# Side-chain swaps in a minibinder against a Flavobacteriales DNA-binding protein

The target was a DNA-binding protein from Flavobacteriales.

Target sequence: MKRILIDSDVILDFVFEREPFVEYSAKILNLCYLEKVSGFITPIIFSNINDMIQKEKSRKDLKSILNDLIQITDVVNFSKNSIREALNSDFNDFEDALQNFSAEQNKIDIIVTRNIKDYKHSNVPVMNPENFLKTFNSI

Starting binder sequence: MVQEIIEQIKEMLEEDAERRLEDPDFEASEFNLKYADQLIREFVRENVDPEDRKEILEQVLGDADFFLWIMRLIREVAEEHYRRKRERDDDDDD

A model of the two together, with the target as the first chain:
Amino acid sequence: MKRILIDSDVILDFVFEREPFVEYSAKILNLCYLEKVSGFITPIIFSNINDMIQKEKSRKDLKSILNDLIQITDVVNFSKNSIREALNSDFNDFEDALQNFSAEQNKIDIIVTRNIKDYKHSNVPVMNPENFLKTFNSI
Amino acid sequence: MVQEIIEQIKEMLEEDAERRLEDPDFEASEFNLKYADQLIREFVRENVDPEDRKEILEQVLGDADFFLWIMRLIREVAEEHYRRKRERDDDDDD
Repeated sequence: MKRILIDSDVILDFVFEREPFVEYSAKILNLCYLEKVSGFITPIIFSNINDMIQKEKSRKDLKSILNDLIQITDVVNFSKNSIREALNSDFNDFEDALQNFSAEQNKIDIIVTRNIKDYKHSNVPVMNPENFLKTFNSI
Repeated sequence: MVQEIIEQIKEMLEEDAERRLEDPDFEASEFNLKYADQLIREFVRENVDPEDRKEILEQVLGDADFFLWIMRLIREVAEEHYRRKRERDDDDDD
């Protein structure tokens, strides 16, 4: 079973129903729900989702959405080593570096994001949602 | 055919949501994905012939548009619940 890290933009496409992207994020999260793919997020991704949703709704509305997201996905944590590697990396964005090195440490097979260029230094394969789904369905 | 079953399940879920919102003991956390999944499985069990249940359930639960719709319903139920609670709660303490 593929282990994927789902970047915050993909989840936000689903939560805010951003066209044309929501179609792909819904399919990916549905695969995670069915346990055909192991979907993972980081604490930073979860925090970013919380911040963005909080601007739109009361906190109790948000809690319901976040609880379902936790049920569908699992969490990859940071370590002292992943933080140290992120600090010494060539990534432009420190949060992206943290997610990359945590993905490596937790044996993530693919990082799924619309911002592929932000992960150009990653040793983990990086795909946008549409291309991930094409590769997944072809098997 | 599967779309007809999905539409029937949507009607059932909406009716259940309305009943939950009218229940004074209802907590928004109770109308979640696990609960909806349980109701969907019960609906298929009661309304689909035994030999077709596995295939129909796989098609229903694997329909990404329906999955998005379920998640919308869950969010809408929570929003409505907290809207009703805010209207009852008096934030003023004068």

All structures and binding effects described here were computed, and none was measured.

## 1. p.Gly62Arg and p.Ala78Lys

With p.Gly62Arg and p.Ala78Lys, predicted binding went down. In binder helix 3, Arg62 only grazed target Asn30 and Leu34, as glycine had. In helix 4, Ala78 had brushed target Asp61 and Ser64, whereas Lys78 packed against Ser64 and hydrogen-bonded to it. Binder Leu61 gained contact with target Leu34, while binder Leu33 lost target Ile72. These mixed changes did not explain the decline, and the starting design remained the parent.

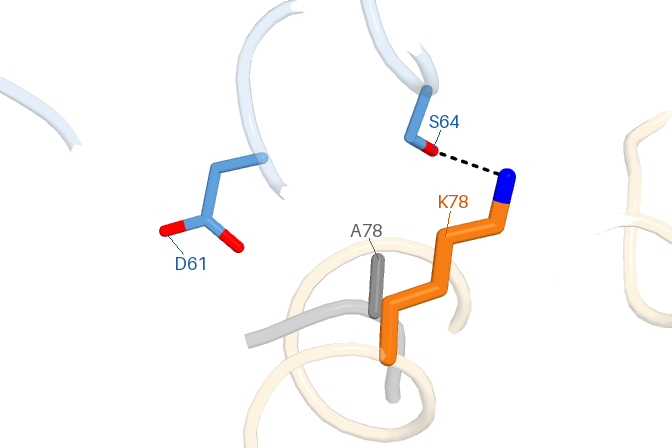
Binder swap p.Ala78Lys, with the old side chain in gray, the new one in orange, and target Asp61 and Ser64 in blue. The close-ups each come from a single predicted structure, whose polar contacts are dashed; a bond that most other predictions lack is treated as absent in the text.

## 2. p.Met71Phe

When placed in the parent, p.Met71Phe shifted modelled binding favorably. Both side chains reached from helix 4 to target Phe14 and Asp68, so the rigid aromatic ring may simply have fitted that surface better than flexible methionine. Binder Leu33 traded packing against target Ile72 for Asp68, and binder Leu61 settled against target Tyr33. This mutant became the parent.

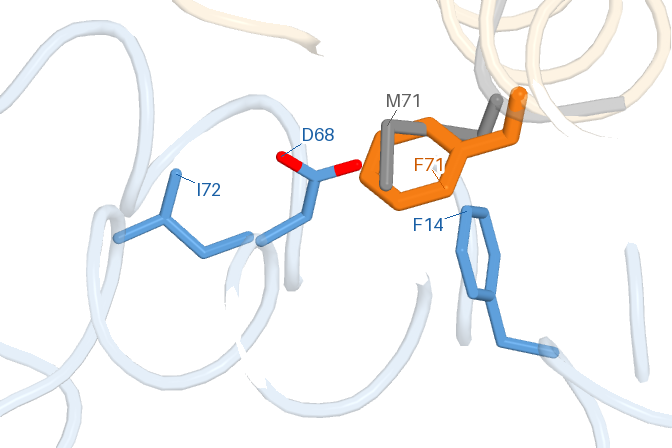
Binder swap p.Met71Phe beside target Phe14, Asp68 and Ile72.

## 3. p.Phe71Met and p.Tyr82Met

On our reading, p.Phe71Met with p.Tyr82Met was a loss for predicted binding. Binder Met71 still lay against target Phe14 and Asp68. Farther along helix 4, position 82 exchanged a glancing contact with target Lys60 for one with Asp61. Removal of the ring at 71 was a plausible cause, given the preceding mutant, although Met82 may have contributed. The parent was retained.

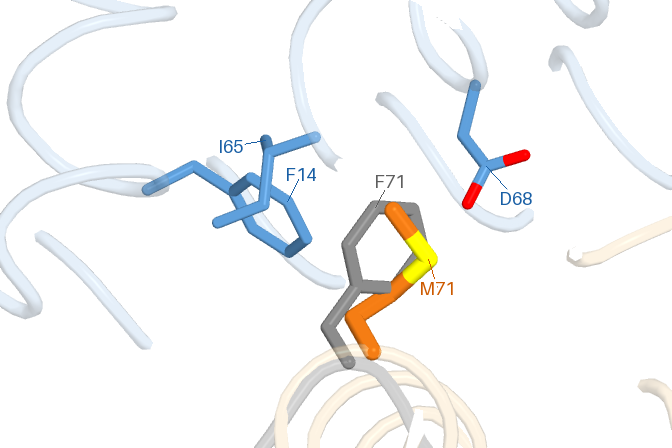
Binder swap p.Phe71Met with target Phe14, Ile65 and Asp68.

## 4. p.Asp63Pro and p.Arg72Met

With p.Asp63Pro and p.Arg72Met, computed binding fell. In helix 4, binder Arg72 had packed against target Glu17 and formed a salt bridge with it. Met72 made no lasting contact, and binder Leu68 also lost Glu17. Binder loop position 63 still skimmed target Asn30, which gained a hydrogen bond involving the backbone at binder Gly62. Either the lost polar partner for Glu17 or proline's restriction of the loop could have been responsible. Neither swap was kept.

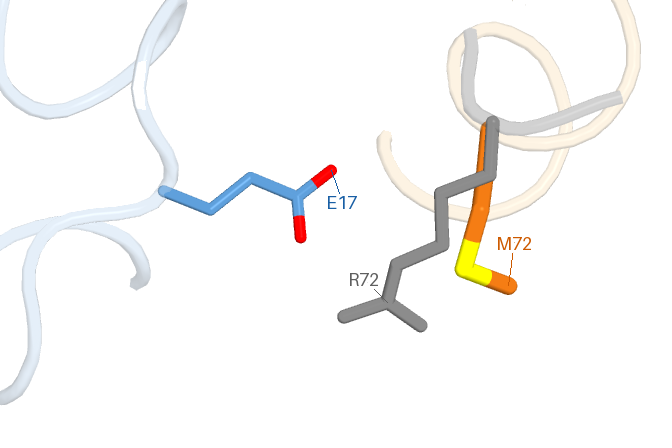
Binder swap p.Arg72Met beside target Glu17.

## 5. p.Arg72Asn

Introduced into the parent, p.Arg72Asn left predicted binding about where it was. A hydrogen bond from binder Asn72 replaced the salt bridge and packing with target Glu17, and binder Ala64 gained contact with target Ala26. This suggested that a neutral polar group could stand in for the positive charge here. The parent kept Arg72.

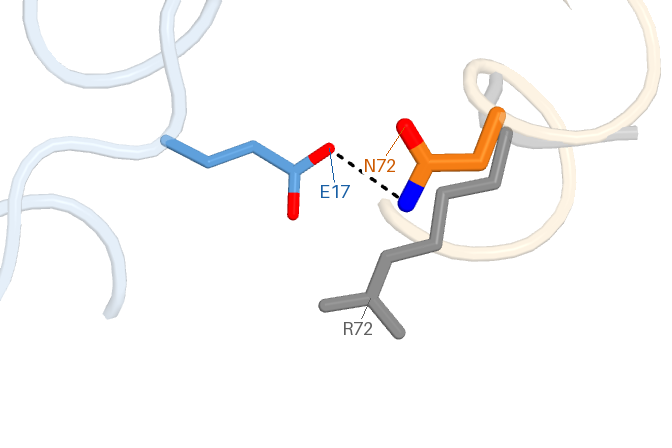
Binder swap p.Arg72Asn with target Glu17.

## 6. p.Asp49Pro and p.Glu79Arg

We read p.Asp49Pro with p.Glu79Arg as a gain for modelled binding. In helix 4, binder Glu79 had placed a negative charge near target Asp61, and Arg79 turned that like-charge pairing into a salt bridge. Binder loop position 49 had no persistent target contact in either form. The charge reversal was thus the likelier explanation, although it was not tested alone. Both swaps were carried forward.

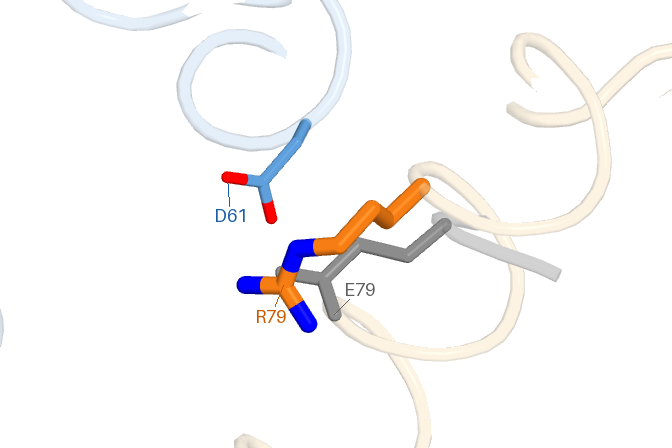
Binder swap p.Glu79Arg beside target Asp61.

## 7. p.Tyr35His

With p.Tyr35His, predicted binding essentially stayed put. Neither tyrosine nor histidine at this position in binder helix 2 engaged the target consistently, which probably explained why a smaller, more polar ring mattered little. The parent was unchanged.

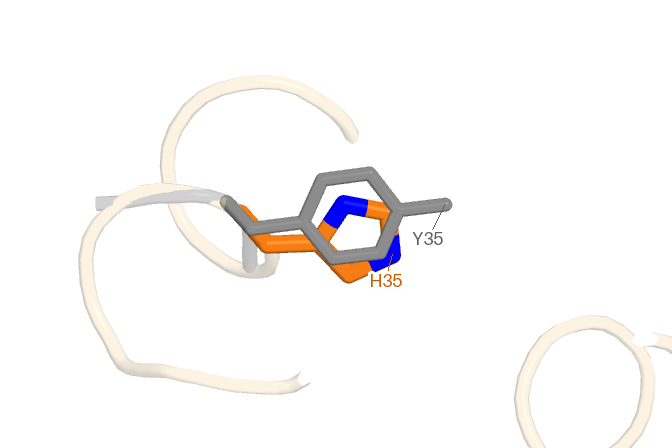
Binder swap p.Tyr35His, with no target residue near enough to be drawn.

## 8. p.Phe71Tyr

When placed in the parent, p.Phe71Tyr shifted computed binding unfavorably. Binder Tyr71 rested against target Phe14, Ile65 and Asp68, just as phenylalanine did in this parent, so the contacts alone offered no explanation. The added hydroxyl may have been costly to accommodate against a partly hydrophobic surface. Phe71 was retained.

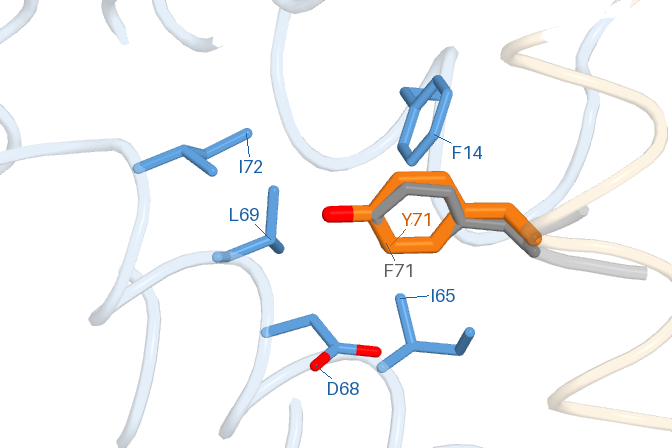
Binder swap p.Phe71Tyr among target Phe14, Ile65, Asp68, Leu69 and Ile72.

## 9. p.Phe71Ile and p.Arg72Gln

In our view, p.Phe71Ile with p.Arg72Gln was a large loss for predicted binding. Binder Ile71 kept target Phe14 but no longer reached Ile65 or Asp68. Binder Gln72 stayed against target Glu17, with a hydrogen bond in place of the salt bridge. Because an amide had been tolerated at 72, the shorter, beta-branched isoleucine was the stronger suspect, though the effects were not separated. The mutant was set aside.

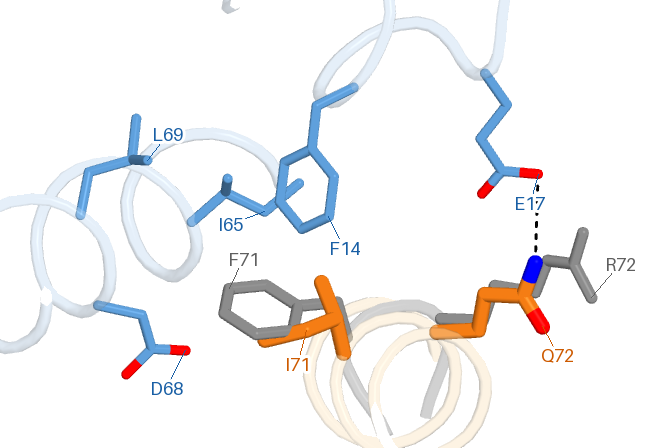
Binder swaps p.Phe71Ile and p.Arg72Gln with target Phe14, Glu17, Ile65, Asp68 and Leu69.

## 10. p.Asp37Glu

With p.Asp37Glu, modelled binding held roughly steady. In helix 2, binder Asp37 had both hydrogen-bonded to target Tyr33 and packed against it. The longer Glu37 kept only the hydrogen bond, suggesting that either carboxylate could serve. The parent kept Asp37.

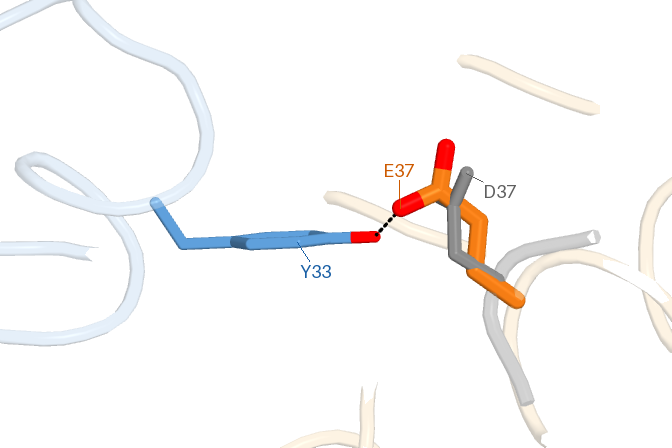
Binder swap p.Asp37Glu beside target Tyr33.

## 11. p.Asn32Asp and p.Gly62Leu

Added to the parent, p.Asn32Asp and p.Gly62Leu moved predicted binding in an unfavorable direction. Binder loop residue Asn32 had scarcely met target Asp68; Asp32 brought a like charge close to it while hydrogen-bonding to target Gln71. Binder Leu62 replaced glycine's marginal contacts with a backbone hydrogen bond to target Asn30 and packing against Leu34 and Lys36. Binder Leu61 shifted from target Tyr33 to Leu34. Charge repulsion or the rearranged packing may have outweighed the new contacts, and neither swap was kept.

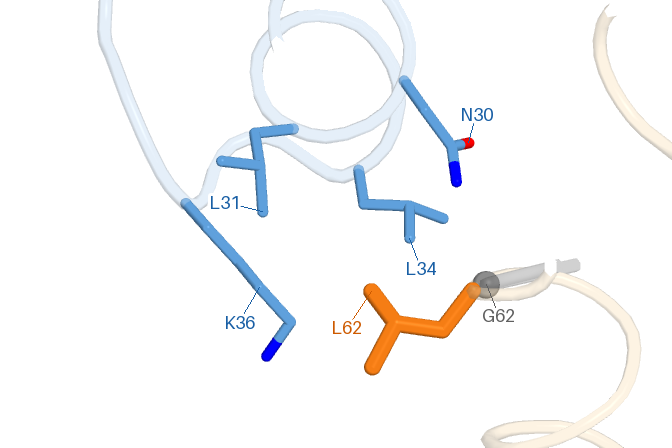
Binder swap p.Gly62Leu with target Asn30, Leu31, Leu34 and Lys36.

## 12. p.Arg72Tyr and p.Arg75Asn

On our reading, p.Arg72Tyr with p.Arg75Asn was a severe loss for computed binding. Binder Tyr72 gave up the salt bridge to target Glu17 and hardly reached it. One helical turn away, binder Arg75 had formed a salt bridge with target Asp61, hydrogen-bonded to the Val15 backbone and lain against Ile65. Asn75 kept only Ile65. Removing both arginines from this acidic surface probably caused the drop, in unknown shares. The parent was retained.

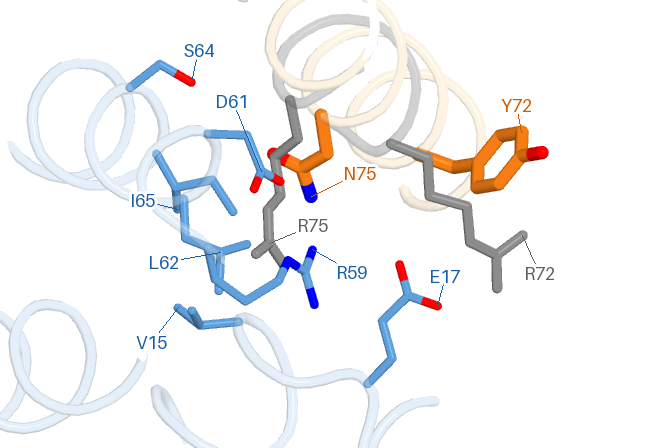
Binder swaps p.Arg75Asn and p.Arg72Tyr with target residues including Val15, Glu17, Asp61 and Ile65.

## 13. p.His81Tyr

With p.His81Tyr, predicted binding remained much the same. Neither side chain at this helix 4 position held a stable contact with the target. Binder Phe71 picked up target Leu69 without evident benefit, and the swap was not carried forward.

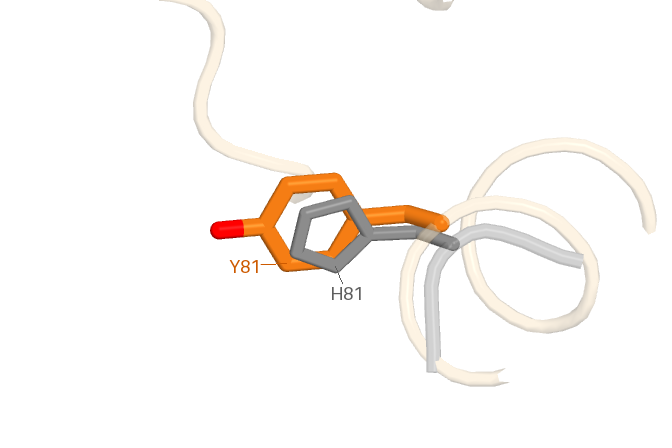
Binder swap p.His81Tyr, with no target residue close enough to appear.

## 14. p.Asp63Gln and p.Phe71Leu

When placed in the parent, p.Asp63Gln and p.Phe71Leu shifted modelled binding sharply for the worse. Binder position 63 remained at the fringe of target Asn30. Binder Leu71 retained target Phe14 and Asp68 but lost Ile65, as isoleucine had. This again suggested that a smaller aliphatic side chain underfilled the site, although an effect of Gln63 could not be excluded. Both swaps were discarded.

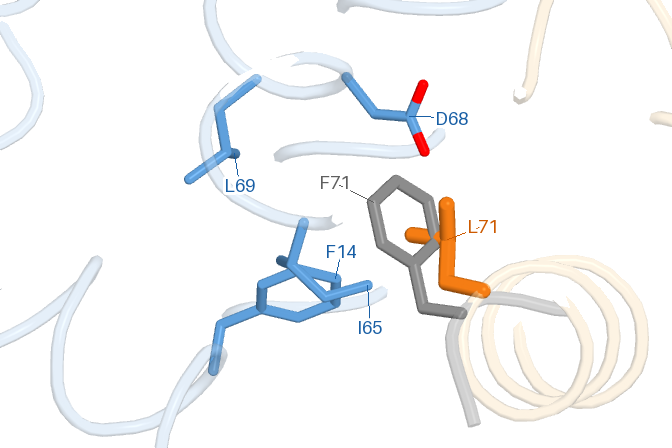
Binder swap p.Phe71Leu among target Phe14, Ile65, Asp68 and Leu69.

## 15. p.Ala78Tyr

We regarded p.Ala78Tyr as essentially neutral for predicted binding. Binder Ala78 sat against target Asp61 in this parent, and Tyr78 extended that contact to Lys60 and Ser64. Binder Phe71 also reached target Leu69. The wider footprint brought no clear advantage, perhaps because covering polar residues with a large ring cost about as much as it returned. The parent was unchanged.

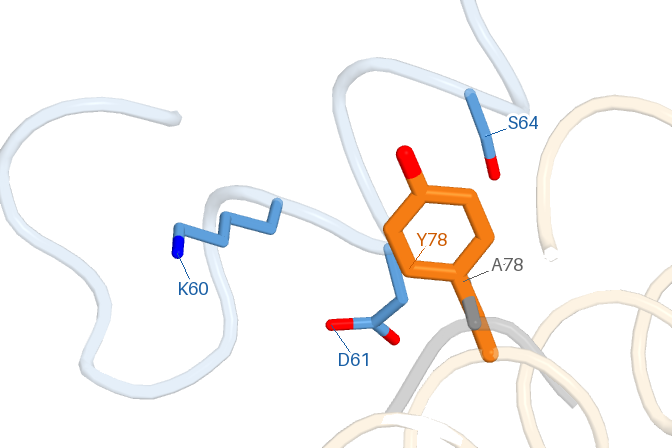
Binder swap p.Ala78Tyr beside target Lys60, Asp61 and Ser64.

## 16. p.Tyr35His and p.Ala78Val

With p.Tyr35His and p.Ala78Val, computed binding went up. Binder His35 again made no lasting target contact, while Val78 added target Lys60 to alanine's contact with Asp61. Since p.Tyr35His alone had been neutral in the same parent, valine probably supplied the gain, perhaps by adding packing without the bulk of tyrosine or the charge of lysine. Binder Phe71 gained target Leu69, but that had also occurred in neutral mutants. Both swaps were kept.

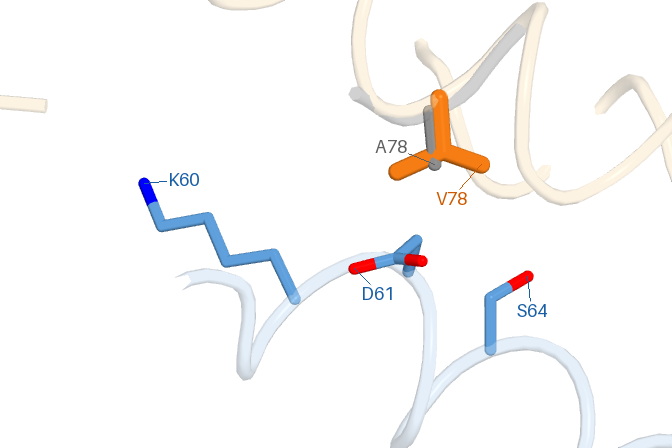
Binder swap p.Ala78Val with target Lys60, Asp61 and Ser64.

## Final design and target preferences

The best design combined p.Tyr35His, p.Asp49Pro, p.Met71Phe, p.Ala78Val and p.Glu79Arg. It was predicted to bind far better than the starting design, and its interface was modelled with confidence.

Final binder sequence: MVQEIIEQIKEMLEEDAERRLEDPDFEASEFNLKHADQLIREFVRENVPPEDRKEILEQVLGDADFFLWIFRLIREVVREHYRRKRERDDDDDD

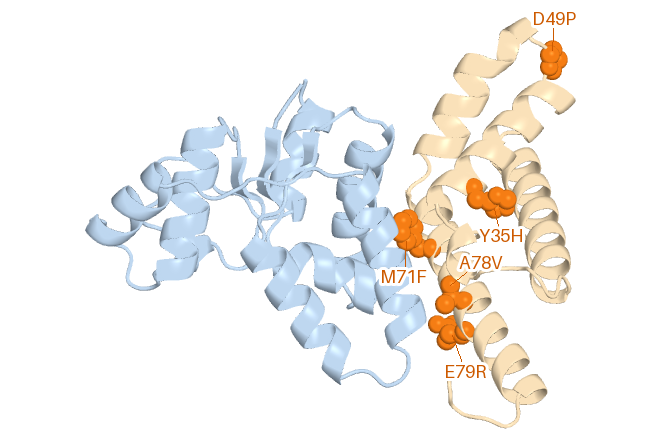
The final complex, with the target in pale blue, the binder in pale orange, and side chains that differ from the start as orange spheres.

The predictions favored an interface carried mainly by binder helix 4, with Phe67, Leu68 and Phe71 gathered around target Phe14. Binder Leu33, Leu61, Ala64 and Tyr82 added surrounding contacts, and either acidic residue at binder position 37 could hydrogen-bond to target Tyr33. Position 71 did best with phenylalanine, which in the final design spanned target Phe14, Ile65, Asp68 and Leu69.

Around that core, the predictions favored arginine or asparagine at binder position 72 facing target Glu17, arginines at 75 and 79 facing target Asp61, and a compact valine at 78. They disfavored methionine and tyrosine at 71. On the less direct evidence of paired swaps, they also argued against leucine or isoleucine at 71, bulky replacements for binder Gly62, leaving target Glu17 without a polar partner, and placing acidic side chains beside target Asp61 or Asp68.